Antibody Fv design against a bacterial SnoaL-like protein

The target was a bacterial SnoaL-like domain-containing protein, possibly just one domain of it.

Target sequence: MPRVTRERLQEFEDFLASYNKCWYEKDLSELRKIHANDGDIIYFDNHKDCDSFDIDDHLKKVKHFFETGNIVNLLYENMIVYENNNSACIIVTLRYSDKPKPGVRSTYYLEKEEMSWRIRHIHYSFDPNED

Starting Fv: VH: EVQLVESGGGLVQPGGSLRLSCAASGFDISSYLMHWVRQAPGKGLEWVAYIDTNTDRTSYADSVKGRFTISADTSKNTAYLQMNSLRAEDTAVYYCARFLSWFANALGYWGQGTLVTVSS VL: DIQMTQSPSSLSASVGDRVTITCRASQSISSRLAWYQQKPGKAPKLLIYSADILRSGVPSRFSGSRSGTDFTLTISSLQPEDFATYYCQQGDKAPLTFGQGTKVEIK

The target's site included helical residues from R8 to I34, loop residues D27, N85 and N86, and a strand-and-loop stretch from K112 to R118. All structures and outcomes here were computed, and no affinity was measured.

HC and LC mark the binder's heavy and light chains, numbered sequentially rather than by an antibody scheme. Each variant was built on and compared with the reference, meaning the best design up to that point.

1. With HC F103L included, the binder was predicted to fall far short of the reference. Leucine lay against target D14, F15 and S18, as the CDR-H3 phenylalanine had. Elsewhere, HC D52 lost its salt bridge to target K112, and LC S30 and R32 loosened their hold on target K33. The broad aromatic ring may have seated the Fv on this helix better than a smaller, branched side chain could.

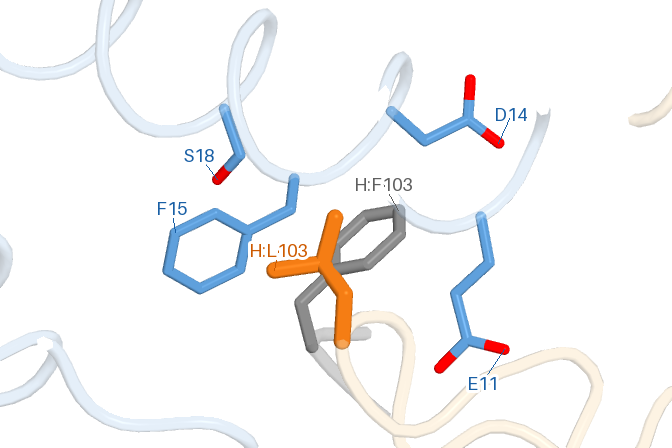
HC F103L beside target E11, D14, F15 and S18, with the old side chain in gray, the new one in orange and target residues in blue. In every panel, a dashed line is a polar contact in that particular model; the text follows the consensus of the predictions, so the two can differ.

2. The binder with HC S31G + HC S101G was expected to bind more tightly than the reference, and both mutations were carried forward. HC 31, in CDR-H1, gave up a backbone hydrogen bond to target R8, while HC 101, in CDR-H3, only grazed target E11 before and after. HC F103 also left target S18. These losses do not explain the gain, though glycine may have let one or both loops settle more comfortably.

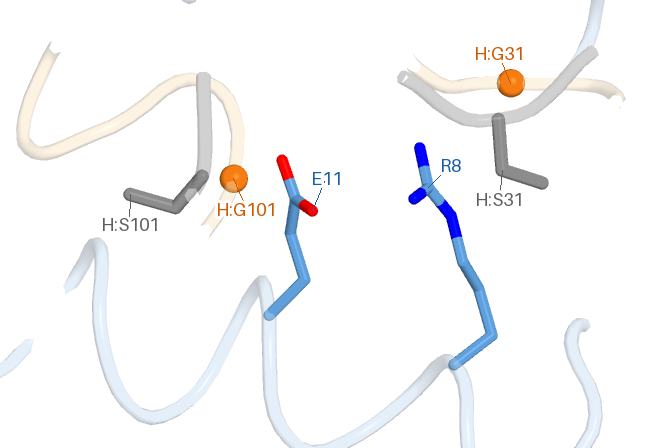
HC S31G + HC S101G with target R8 and E11.

3. The predicted change in binding for HC R57Y was a decrease. The CDR-H2 arginine had rested against target E114 and hydrogen-bonded to its backbone, whereas tyrosine found no lasting partner. Arginine's reach and hydrogen-bond donors probably suited this acidic loop better than a rigid ring did.

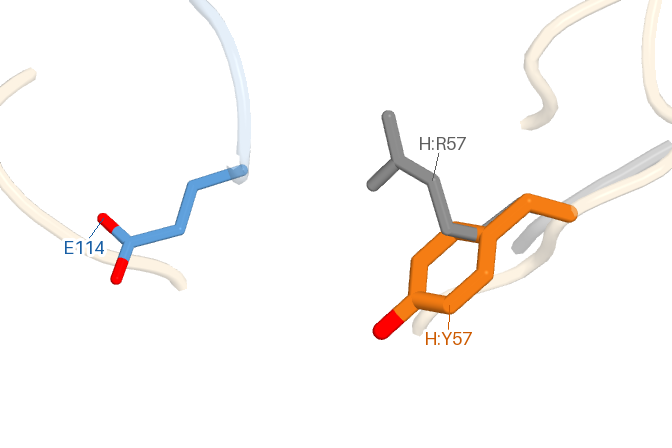
HC R57Y with target E114.

4. Carrying LC S30K, the design was predicted to perform much worse than the reference. The CDR-L1 serine had hydrogen-bonded to target S29 and nestled against S29, E30 and K33. Lysine kept only the contacts with E30 and K33, and neighbouring LC S31 lost its hydrogen bond to target D27. A long, positive side chain beside target K33 may have disturbed a closely fitted loop.

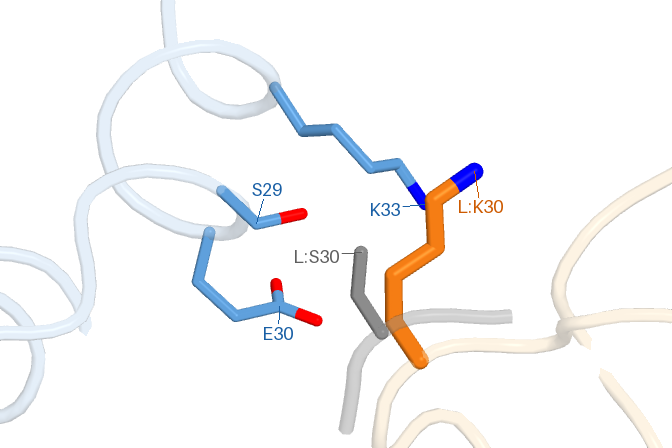
LC S30K with target S29, E30 and K33.

5. The HC N105T variant was modelled as a stronger binder and became the reference. Threonine stayed against target M115 but dropped the CDR-H3 asparagine's hydrogen bond to target S116, which bonded to LC R32 instead. New hydrogen bonds also joined the HC G31 backbone to target K112 and HC Y32 to target R8, while the HC D52 salt bridge disappeared. The shorter side chain seems to have allowed a favorable rearrangement around it.

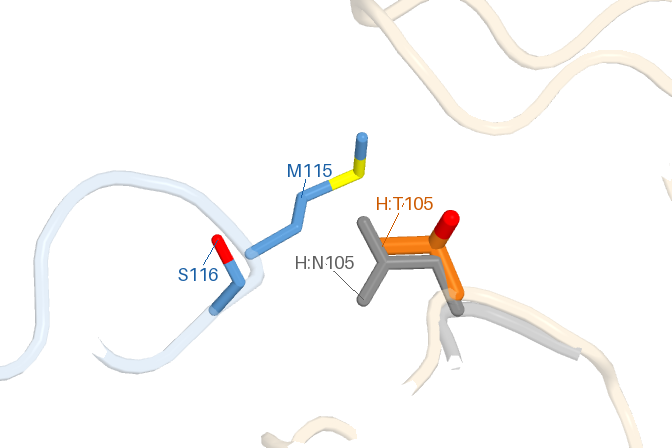
HC N105T with target M115 and S116.

6. For HC W102Q + LC R32Y, the computed effect on binding was a large drop. The CDR-H3 tryptophan had lain along target K112, M115, S116 and W117, with its backbone hydrogen-bonded to E11 and W117. The CDR-L1 arginine had formed a salt bridge with target E30 and hydrogen bonds to S116 and the K33 backbone. The variant could not be placed reliably on the target. Losing either the large ring or the charge could have been responsible.

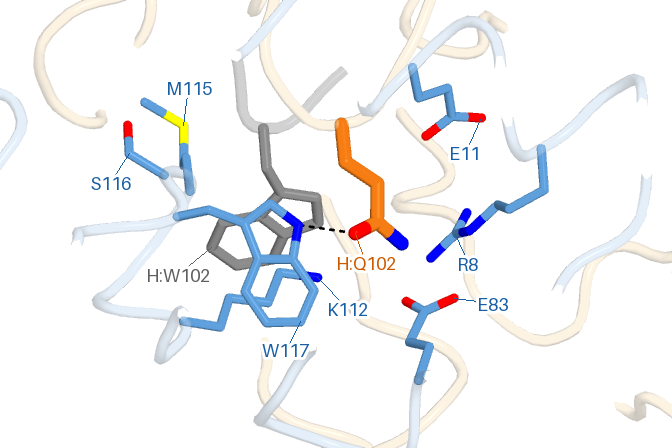
HC W102Q amid target E11, K112, M115, S116 and W117.

7. With HC R57N + HC L100F in place, the binder was expected to trail the reference badly. Asparagine lost the arginine's hold on target E114, as tyrosine had. HC 100, in CDR-H3, went from brushing target E11 to having no stable contact. HC W102 also lost its hydrogen bond to target E11 and its contact with K112. Asparagine was probably too short to replace arginine, but the bulkier phenylalanine may have shared the blame.

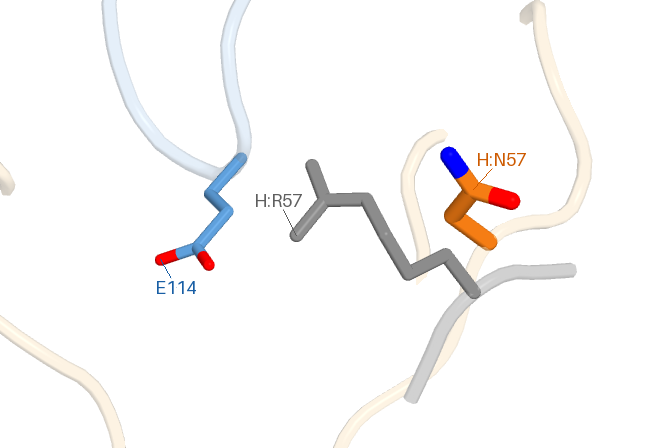
HC R57N with target E114.

8. The binder with HC L33I + HC N54L + LC S30E + LC R32W was predicted to bind far more weakly than the reference. HC L33 had touched target M115 and HC N54 had touched target N85, while LC S30 and R32 together covered target S29, E30 and K33. No dependable binding mode emerged. Adding an acid near target E30 while removing its arginine partner plausibly hurt, although no single mutation could be held responsible.

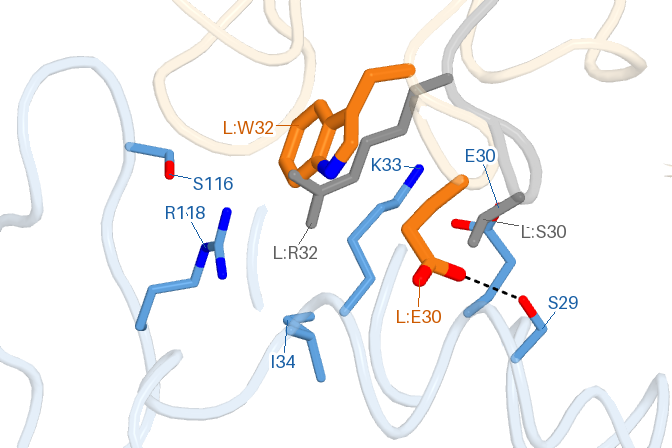
LC S30E + LC R32W near target S29, E30, K33, S116 and R118.

9. The predicted result of HC L33F was a steep decline in binding. Phenylalanine kept the CDR-H1 leucine's contact with target M115 and reached E114 as well. However, HC R57 no longer lay against target E114, and HC G31 and Y32 lost their hydrogen bonds to target K112 and R8. The ring likely crowded the space around the methionine.

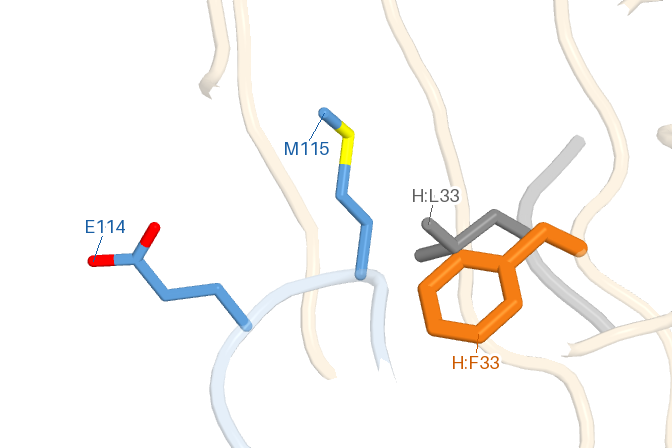
HC L33F with target E114 and M115.

10. When HC Y32H + HC R57K + HC F99I + LC R32Q were included, predicted binding fell well below that of the reference. The HC positions lost their respective contacts with target R8, E114 and M115. Lysine thus did not stand in for arginine here, despite sharing its charge. LC Q32 could still hydrogen-bond to target E30, but a neutral amide cannot form a salt bridge. The cost could not be divided among these losses.

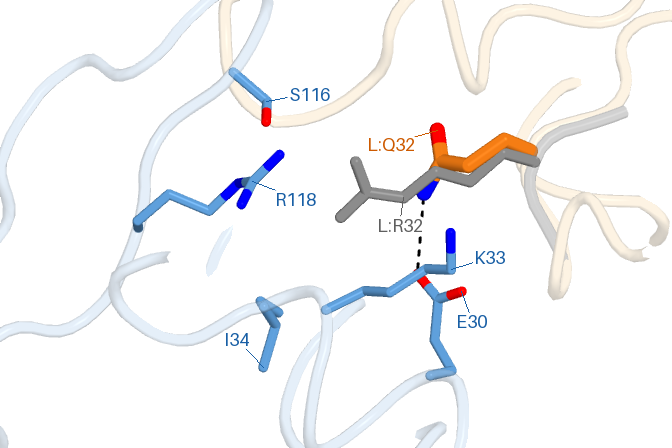
LC R32Q with target E30, K33, I34, S116 and R118.

11. The HC W102I + LC D92Q variant was expected to hold the target much less tightly than the reference. Isoleucine sat against target R8, E11 and F12, abandoning the tryptophan's contacts from K112 to W117, including the backbone pairing. In CDR-L3, glutamine lost the aspartate's salt bridge to target K33. Hydrophobicity alone apparently could not keep HC 102 on the strand, though the lost charge may also have mattered.

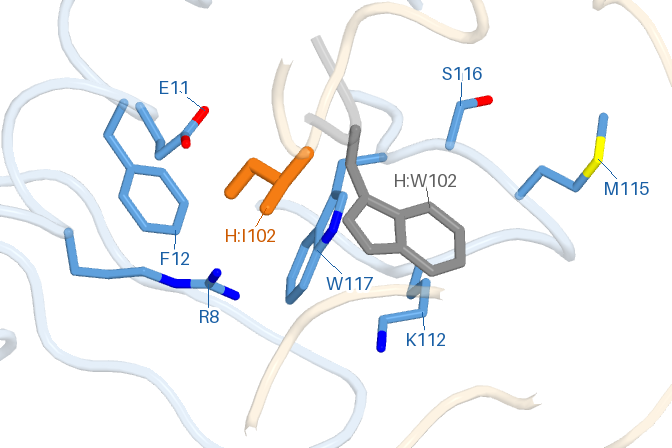
HC W102I among target R8, E11, F12, K112, M115, S116 and W117.

12. For HC L33M, the computed change in binding was negligible, and the reference was retained. Methionine met target M115 as leucine had, suggesting that a flexible side chain of similar size fitted where a ring had not. The hydrogen bonds from HC G31 and Y32 vanished here too, while the HC D52 salt bridge returned, so those losses alone were unlikely to explain the HC L33F result.

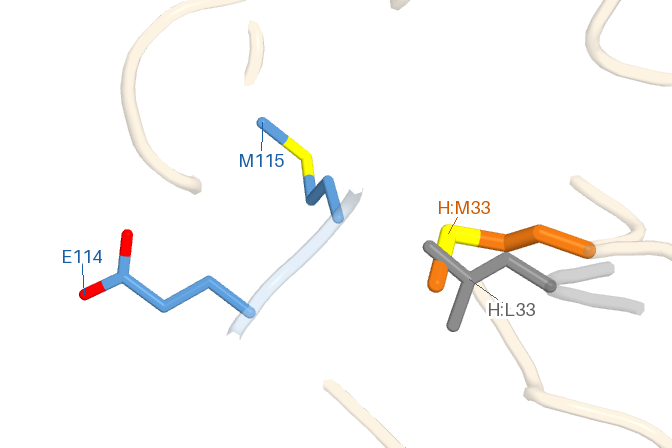
HC L33M with target E114 and M115.

13. With HC L33V + LC S30T present, the design was predicted to underperform the reference. Valine no longer made consistent contact with target M115. Threonine preserved the serine's contacts with target S29, E30 and K33 and added a hydrogen bond to E30. The shortened HC side chain was the likelier cause, but neither mutation was tried alone.

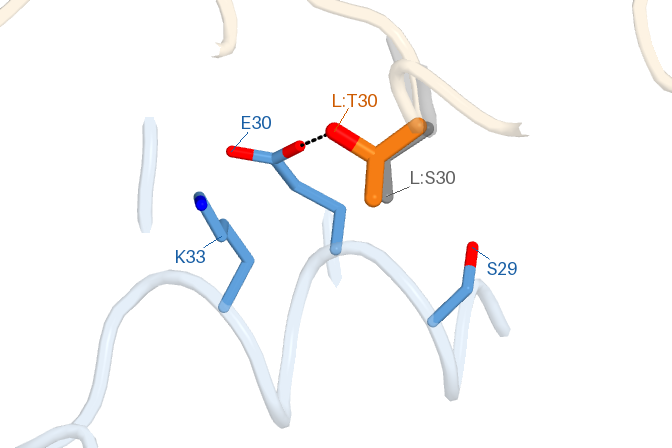
LC S30T with target S29, E30 and K33.

14. The binder with HC D52E + HC N54D + LC I53T + LC K93S was predicted to bind more strongly, and it replaced the reference. In CDR-H2, HC E52 just reached target N86 and K112, where aspartate had by then lacked a stable partner. HC 54 and LC 53 eased away from target N85 and K21, respectively, and LC 93 stayed at the fringe of target M115. LC D92 gained a backbone hydrogen bond to target K33 as LC R32 lost one. These small shifts offered no clear explanation.

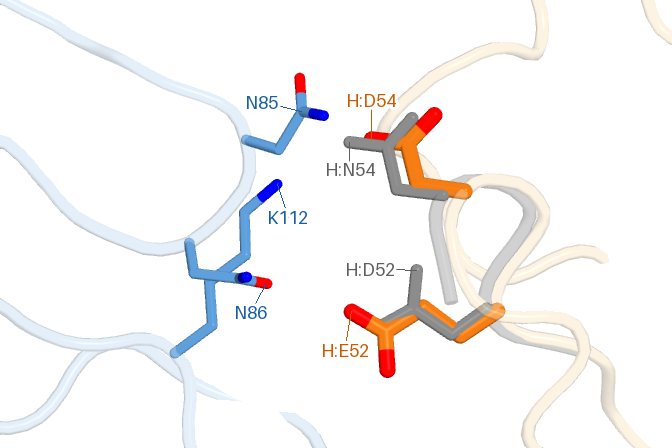
HC D52E + HC N54D with target N85, N86 and K112.

15. The predicted effect of HC D54N + LC T53I was essentially nil, so the reference stood. Both mutations restored starting residues. HC 54 still only skimmed target N85, while the CDR-L2 isoleucine regained its contact with target K21. This suggested that the preceding gain came mainly from HC D52E, LC K93S or both.

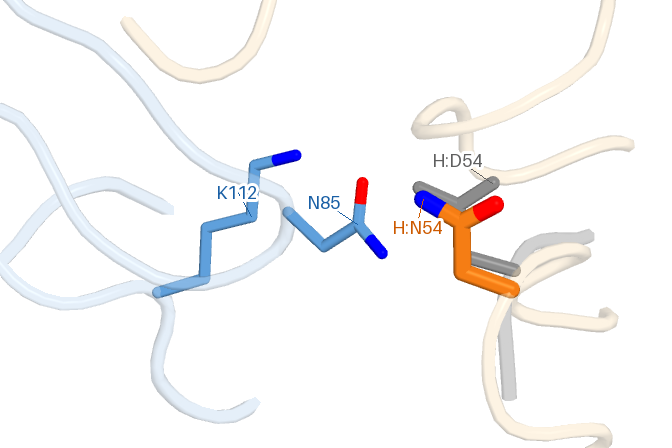
HC D54N with target N85 and K112.

16. Bearing HC G31N + HC D54E + HC F103E + LC S50D, the binder was expected to lag far behind the reference, and its position on the target was uncertain. Previously, the backbones of HC G31 and LC S50 had hydrogen-bonded to target K112 and K21, respectively, HC D54 had been near target N85, and HC F103 had covered target E11, D14 and F15. Swapping that ring for a carboxylate beside acidic residues was a plausible cause, though it was not isolated.

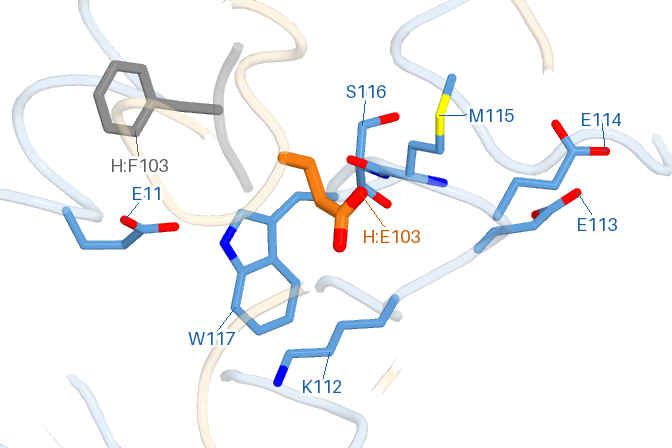
HC F103E, with the variant overlaid on the earlier design's pose, and target E11 and K112 through W117.

The best design overall was variant 14, carrying HC S31G + HC D52E + HC N54D + HC S101G + HC N105T + LC I53T + LC K93S. It had a confidently modelled interface and was predicted to bind far better than the starting Fv.

Final Fv: VH: EVQLVESGGGLVQPGGSLRLSCAASGFDISGYLMHWVRQAPGKGLEWVAYIETDTDRTSYADSVKGRFTISADTSKNTAYLQMNSLRAEDTAVYYCARFLGWFATALGYWGQGTLVTVSS VL: DIQMTQSPSSLSASVGDRVTITCRASQSISSRLAWYQQKPGKAPKLLIYSADTLRSGVPSRFSGSRSGTDFTLTISSLQPEDFATYYCQQGDSAPLTFGQGTKVEIK

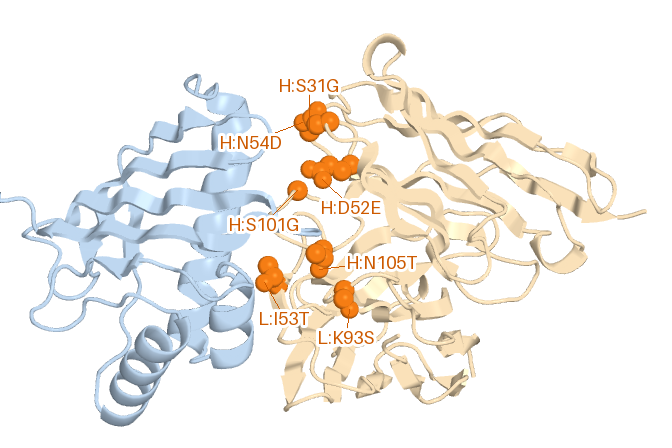
The whole final complex, with the target in pale blue, the binder in pale orange and side chains that differ from the start as orange spheres.

Against this target, the predictions favored a hydrophobic center with aromatic residues in CDR-H3: HC W102 along the strand ending near target W117, and HC F103 on the helix at target E11, D14 and F15. Target M115 was surrounded by HC L33, Y50, F99 and T105 and LC L96. Leucine or methionine suited HC 33, and threonine was preferred to asparagine at HC 105.

Around that center, the favored designs kept HC R57 on target E114, a small LC S30 beside target S29, and complementary charges: LC R32 with target E30, LC R66 with D27, LC D52 with K21 and LC D92 with K33. Glycines at HC 31 and 101 helped as a pair, while HC 54 and LC 53 appeared tolerant. The predictions argued against a ring at HC 33, tyrosine at HC 57, lysine at LC 30 and leucine at HC 103. Every variant replacing HC W102 or LC R32 also fared much worse in prediction, although always alongside other mutations.